The starting design is a 68-residue minibinder that lays its third strand alongside a strand of its target, a DUF4316 domain-containing protein. Every structure and binding outcome here is a computational prediction, and none comes from an experiment.

Target: MNQYIFILNEMGERITSIVDNTVTKEQLLTTAKEQWPDAADYIYSENGDNMLDEFMKGKFYVDGKFVEPQAKEPTKAEKIAEIRNYYNGRFETLEQMLLRRRLINGDITDLQDQFKKLNQEMVLKIKAVK

Starting binder: MRIRLFYDRAEGYYRVAAVLPSGIRIVSERYTEEQAFRAFENLAASAGAPLKIPEYDEEREEYVIVVD

Predicted complex (target, then binder):
């Protein structure tokens, strides 16, 4: 048996969990709030196995009940922001790799090509958002 | 912190796992690899390493991101 804190977004969807049997509920809650300060909810379960099963089935936890998620489409702006966030992370990674290659006078052509392709992909995905 | 993504053969699903300095474990269990990779990327982003490219550890059969 493991005590869990389930960390939820504003729709009641599980983002992640933390688990520890050696700390108090209060310590576990404090850690959850410290690590995910923007989460919408923090659900304690002394024996998390049954709740984990429901989350694994794709259910959301709303007002103390597991519910089937309603299909909630993100706005166009939210879809675009998600795409930009994904590609910006990739661009930052390529920039770090480019820096390392420059420090050893390595060839950066493949990194430049990847950057161009990722940028083209991002533009196409943004353009395709309905 | 060492963030790991692997398939748990005993349970039949993927895990994204890490251990905080306190010893408290972070876990995200998911049935599909796609869902697990999204959880992996989200955890890496929360830890200050957004979308860092994972390294694959063939010996342990897992993807790893190391965050300082």
């Amino acid at each position: 048996m493991n005590q869990y804190i389930f960390i939820l977004n504003e729709m009641g969807e599980r983002i992640t969990s933390i688990v520890d049997n050696t700390v108090t509920k209060e310590q576990l809650l404090t850690t959850a709030k410290e690590q995910w300060p923007d989460a919408a909810d923090y659900i304690y379960s002394e024996n998390g196995d049954n709740m984990l099963d429901e989350f694994m089935k794709g259910k959301f936890y709303v007002d103390g009940k597991f519910v089937e998620p309603q299909a909630k489409e993100p706005t166009k702006a939210e879809k675009i922001a998600e795409i930009r966030n994904y590609y910006n992370g990739r661009f930052e990674t390529l920039e770090q790799m480019l820096l390392r290659r420059r420090l050893i006078n390595g060839d950066i052509t493949d990194l430049q090509d990847q950057f161009k392709k990722l940028n083209q992909e991002m533009v196409l995905k943004i353009k395709a958002v309905k | 912190m060492r963030i790991r993504l692997f398939y748990d053969r005993a349970e039949g699903y993927y895990r994204v796992a890490a251990v905080l300095p306190s010893g408290i474990r972070i876990v995200s269990e998911r049935y599909t690899e796609e869902q697990a990779f999204r959880a992996f990327e989200n955890l890496a982003a929360s830890a200050g390493a957004p979308l860092k490219i994972p390294e694959y550890d063939e010996e342990r059969e897992e993807y790893v991101i190391v965050v300082d």

The backbones of binder R25 and V27 pair with target V19 and S17. Nearby, binder L20, I24 and I26 cover a patch that includes target I18, L28, T31, Q35 and W36. Further along, binder E29 forms a salt bridge with target R14, while binder Y13 and Y31 rest against target M56. Each mutant is built on the best design so far, called the baseline.

Our model suggests that G to K at position 23 greatly hinders recognition of the target. The glycine only grazes target D20, and with lysine there is no reliable bound arrangement. The backbone here may need a shape that glycine adopts more easily.

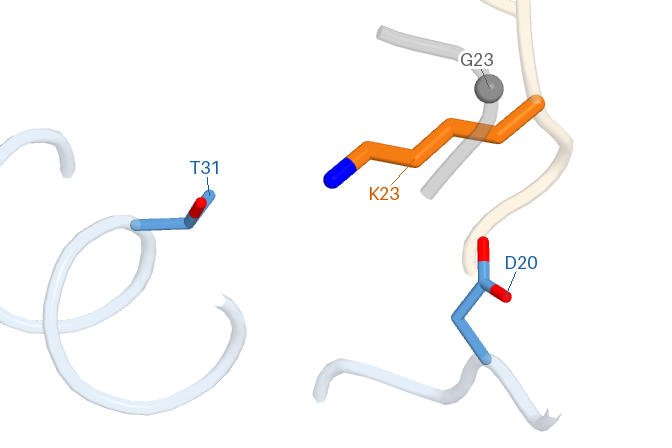
G to K at position 23, with the old residue in gray, the new one in orange, and target D20 and T31 in blue. The close-ups each come from a single predicted structure, whose polar contacts are dashed; only those that persist from model to model count as bonds in the text.

If Y to L at position 13, E to M at 29 and I to R at 53 are introduced, predicted binding falls sharply. Originally, Y13 touches target M56, I53 touches target T93, and E29 bonds to target Y4 and R14. The mutant cannot be placed with confidence. Losing the salt bridge is a plausible cause, but the substitutions are not tested separately.

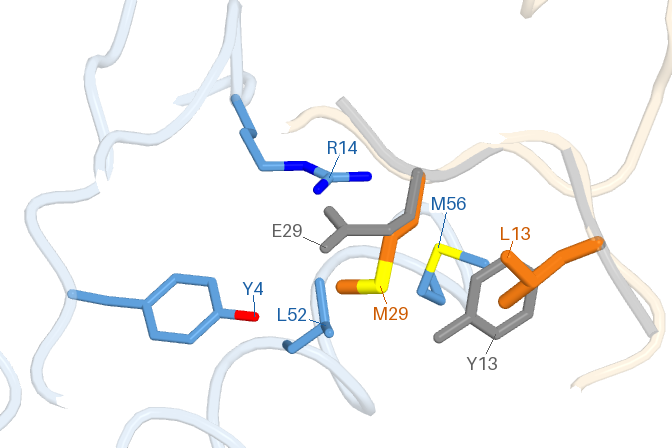
E to M at position 29 and Y to L at 13, with target Y4, R14, L52 and M56.

With Y to R at position 31, P to Y at 50 and V to A at 67 in place, the binder is predicted to fall far below the baseline. Arginine keeps the contact with target M56 and adds a hydrogen bond to its backbone. Binder I26 gains contact with target I18, but E29 loses its bond to target Y4. Positions 50 and 67 make no lasting target contact before or after, so any harm there may come through the fold.

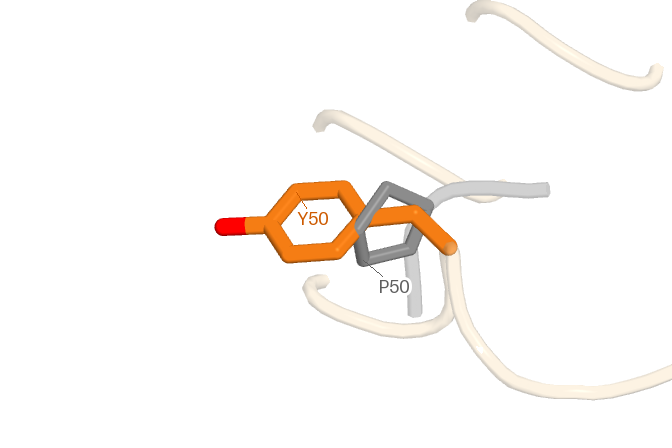
P to Y at position 50, with no target residue close enough to show.

The model suggests that combining Y to V at position 31, S to F at 46 and L to Y at 51 badly weakens recognition. In the baseline, Y31 leans on target M56, S46 brushes target W36, and L51 has no regular partner. No convincing complex emerges, leaving the cause unresolved.

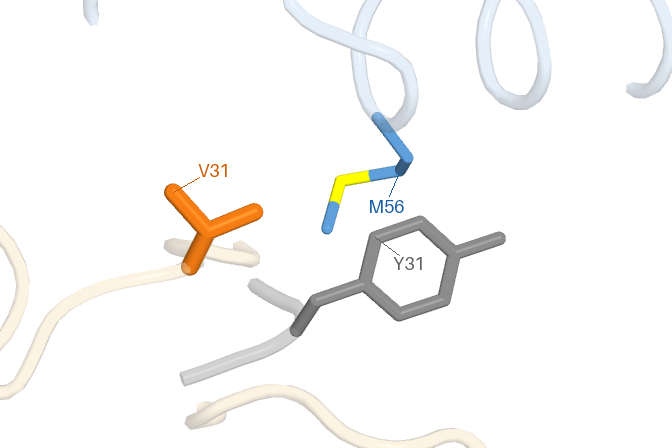
Y to V at position 31, beside target M56.

If A to K at position 47 is introduced, predicted binding improves. Alanine, on the binder's first helix, makes no lasting contact, whereas lysine hydrogen-bonds to target Q35. Its long side chain probably supplies the reach to meet that amide. This mutant becomes the baseline.

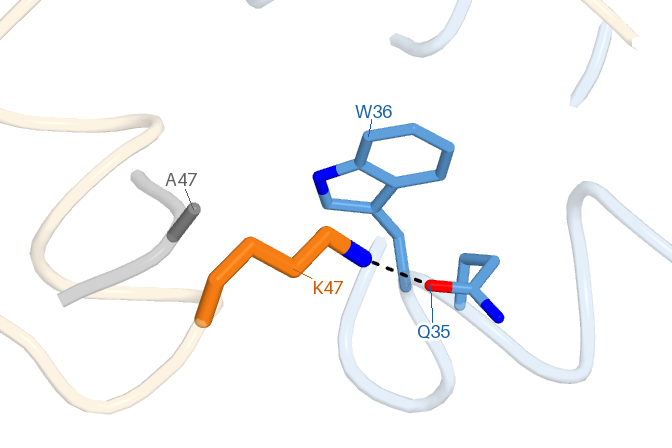
A to K at position 47, with target Q35 and W36.

With Y to K at position 31, the binder is expected to do far worse than the baseline. The loop tyrosine lies against target M56, and the lysine version finds no dependable placement. Aromatic rings pack well on methionine, which may explain why mutants carrying arginine, valine or lysine here all fare poorly.

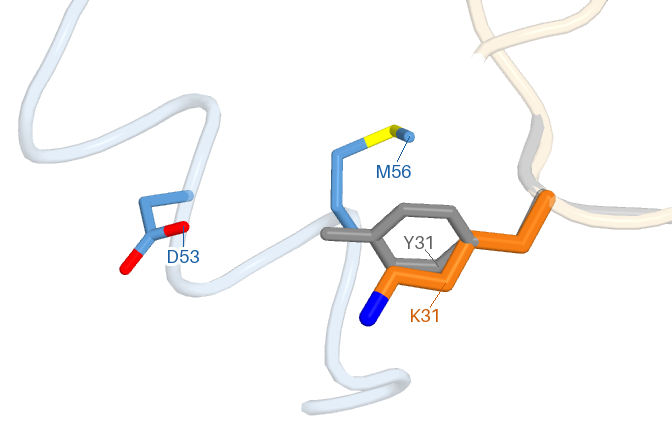
Y to K at position 31, with target D53 and M56.

Our model suggests that V to F at position 27 strongly hinders recognition. The backbone bonds to target T16 and S17 survive, while side-chain packing moves from target S17 to V19. These contacts hardly explain so large a loss, though compact, strand-favoring valine may simply fit better.

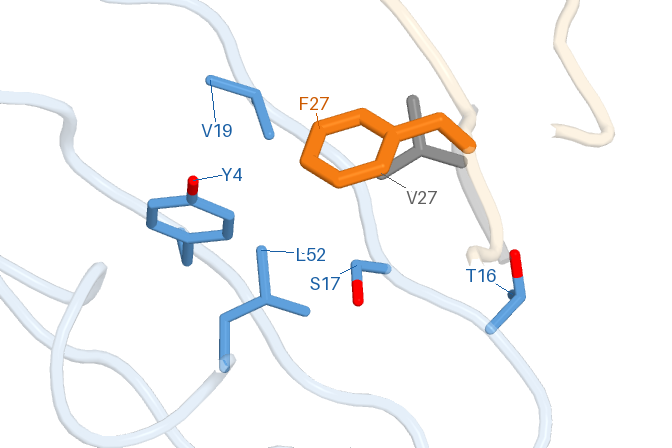
V to F at position 27, among target Y4, T16, S17, V19 and L52.

If R to L at position 25 is introduced, the computed verdict is a severe impairment. R25 pairs with target V19 through its backbone, which leucine could also do in principle, yet the mutant has no trustworthy docking position. The side chain apparently matters too.

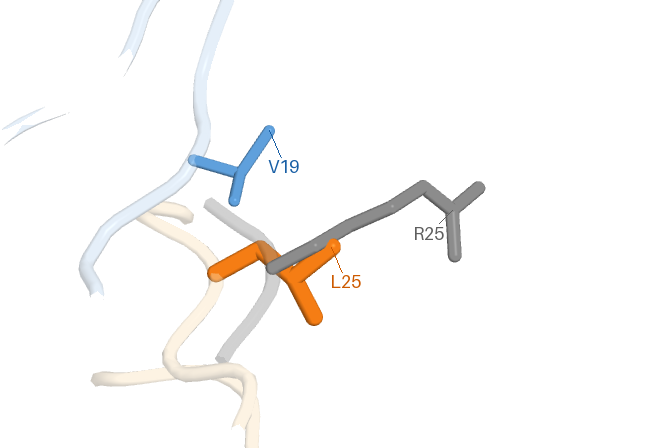
R to L at position 25, next to target V19.

With L to T at position 20, the binder trails the baseline badly in predicted binding. Leucine reaches from the second strand to target Q35, and with threonine the complex becomes uncertain. The shorter, more polar residue may leave this patch poorly covered.

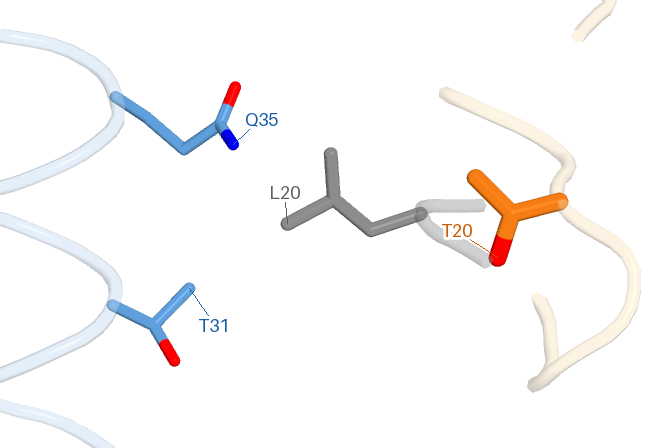
L to T at position 20, with target T31 and Q35.

The model indicates that I to F at position 26 greatly reduces recognition. Isoleucine nestles against target W36, while phenylalanine yields no reliable complex. Both are hydrophobic, so shape is the likelier problem.

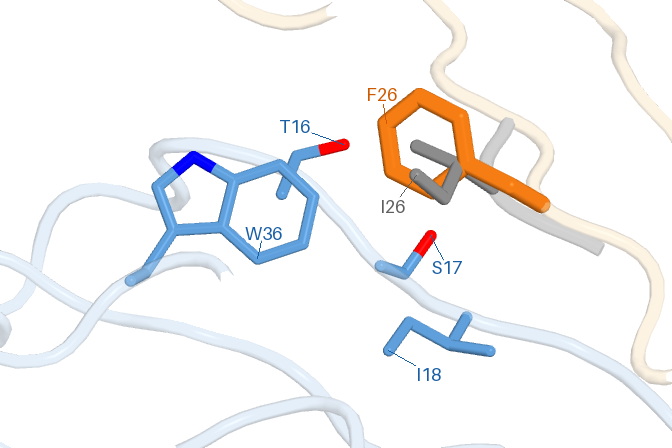
I to F at position 26, with target T16, S17, I18 and W36.

If L to M at position 20, I to M at 24 and K to A at 47 are made together, predicted binding drops steeply. M20 keeps target Q35 and adds I18 and T31, while M24 trades target L28 for V23 and Q27. Alanine gives up the hydrogen bond to target Q35, and binder V27 stops packing against target S17. Undoing the helpful lysine probably contributes, and the methionines' wider reach does not rescue the design.

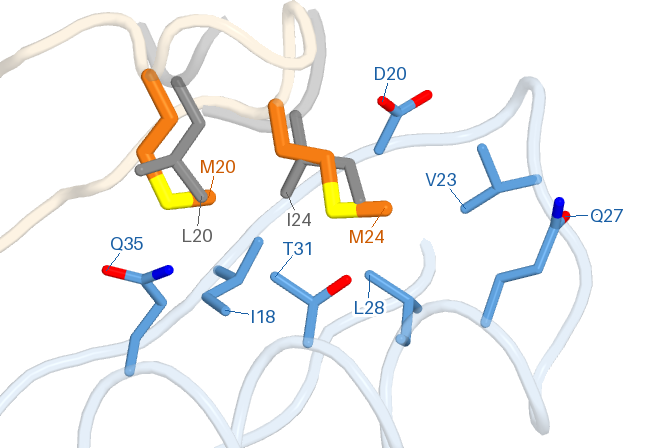
I to M at position 24 and L to M at 20, with target I18, D20, V23, Q27, L28, T31 and Q35.

With R to L at position 30, E to D at 33 and E to R at 55, the binder is predicted to underperform by a wide margin. R30 sits near the like charge of target R14, but also hydrogen-bonds to the backbone of target I15. Neither glutamate has a steady target partner. Leucine would remove both the repulsion and the bond, though the mutant's placement is too uncertain to assign blame.

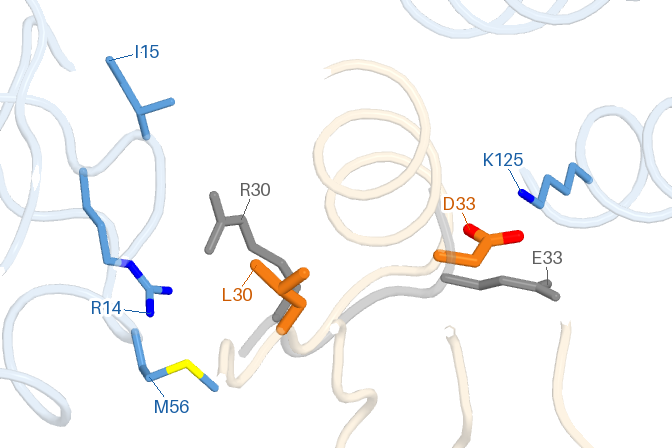
R to L at position 30 and E to D at 33, with target R14, I15, M56 and K125.

Our model suggests that Y to W at position 56 leaves recognition about the same. Neither ring, on the fourth strand, engages the target consistently. The baseline keeps its tyrosine.

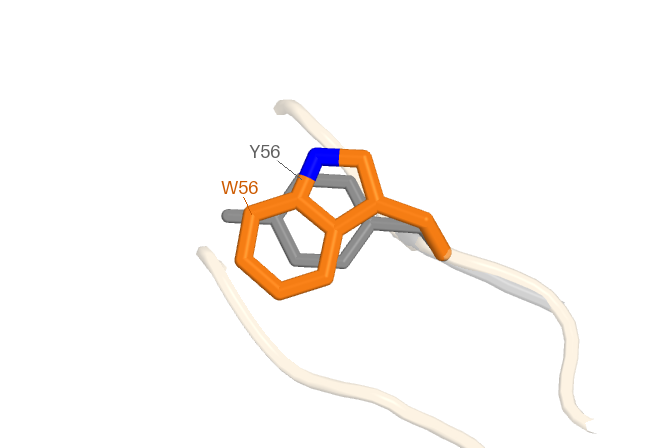
Y to W at position 56, with no target residue near enough to draw.

If S to H at position 46, L to Q at 51 and I to V at 53 are introduced, the predicted verdict is an improvement. Where serine only skims target W36, histidine packs against it and hydrogen-bonds both to it and to the backbone of target Q35. Position 51 loses a faint touch on target T93, and position 53, without a steady partner in the baseline, now meets target Q96. Binder E33 and E34 also gain contact with target Y86. The credit belongs to the set, and all three substitutions enter the baseline.

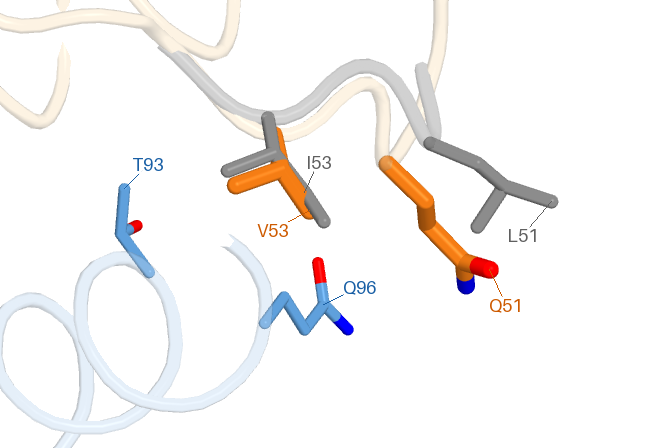
I to V at position 53 and L to Q at 51, with target T93 and Q96.

With H to N at position 46, the binder is predicted to underperform this new baseline. Asparagine still touches target W36 but loses the hydrogen bonds to target Q35 and W36. This suggests that the histidine ring helps by holding its polar atoms where they can bond.

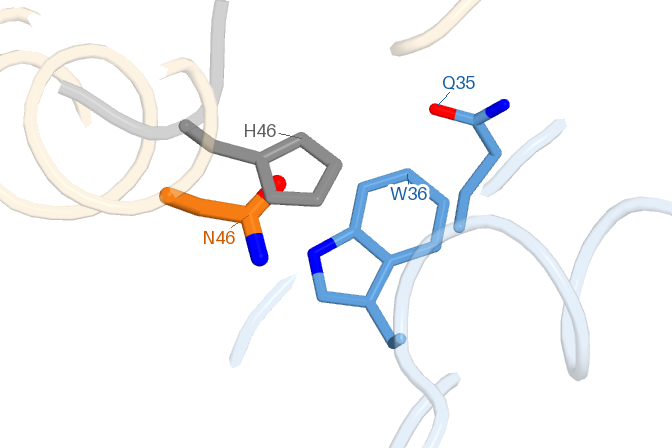
H to N at position 46, with target Q35 and W36.

The model suggests that Y to N at position 13, R to L at 25 and V to L at 27 together severely hinder recognition. The original residues contact target M56, V19, and T16 and S17, respectively, and the mutant has no credible bound position. Leucine at 25 was already damaging alone, so it may account for much of this.

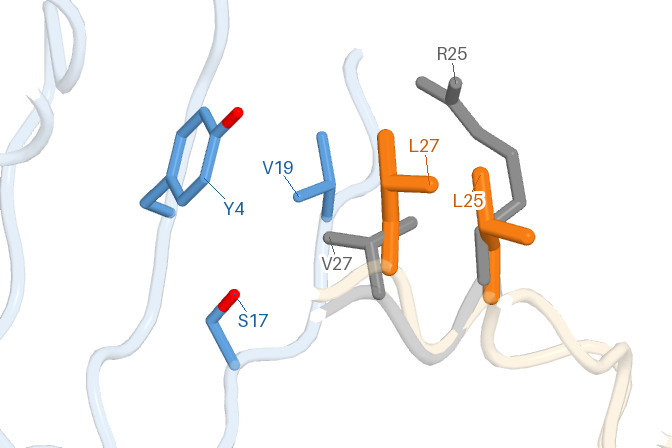
V to L at position 27 and R to L at 25, with target Y4, S17 and V19.

If F to E at position 37 is introduced, predicted binding hardly changes. Phenylalanine lies against target Y86 and R90, while glutamate finds no lasting partner. The binder shifts, and its E33 and E34 also let go of target Y86, so this patch seems dispensable. The baseline retains F37.

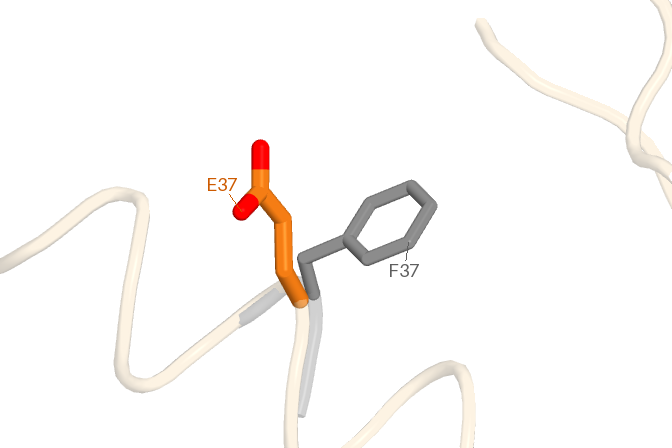
F to E at position 37, with no target residue within drawing range.

With I to V at position 26, V to L at 27 and E to L at 58, the binder is expected to fall far short of the baseline. Position 26 loses target W36, position 27 loses its backbone bonds to target T16 and S17, and position 58 swaps a glancing contact with target D110 for one with R101. Binder R25 also stops packing against target V19, and E29 loses its bond to target Y4. The strand pairing appears to loosen, though no single substitution can be blamed.

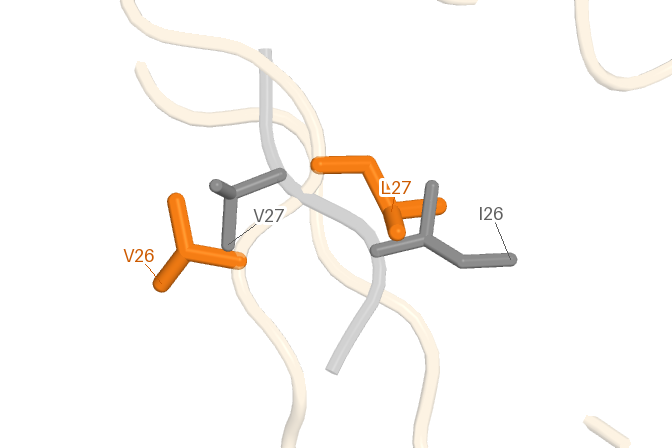
V to L at position 27 and I to V at 26, with no target residue close enough to appear.

The best design overall carries S to H at position 46, A to K at 47, L to Q at 51 and I to V at 53. It is predicted to bind far better than the start, with a confidently modelled interface.

Final binder: MRIRLFYDRAEGYYRVAAVLPSGIRIVSERYTEEQAFRAFENLAAHKGAPQKVPEYDEEREEYVIVVD

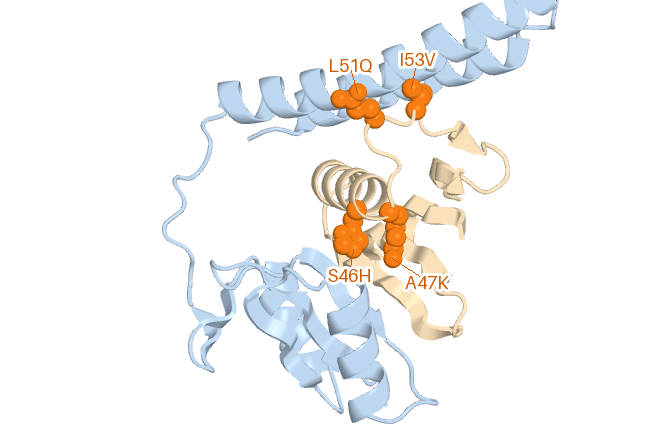
The whole complex, with the target in pale blue, the binder in pale orange, and side chains that differ from the start as orange spheres.

For this target, the predictions favor a binder strand paired with target T16 through V19, keeping glycine at 23, arginine at 25 and branched hydrophobic residues at 24, 26 and 27, with leucine alongside at 20. They also favor tyrosine at 31 against target M56. Binder Y13, E29 and R30 look worth keeping for their packing and polar bonds, although they, like I24, were changed only in combination. The gains come with helix side chains that can hydrogen-bond to target Q35 and W36: histidine at 46, introduced together with Q51 and V53, and lysine at 47.

Positions 37 and 56 tolerate the substitutions tried. The predictions argue against bulky rings at 26 or 27, lysine at 23 or 31, leucine at 25, and a short polar residue at 20.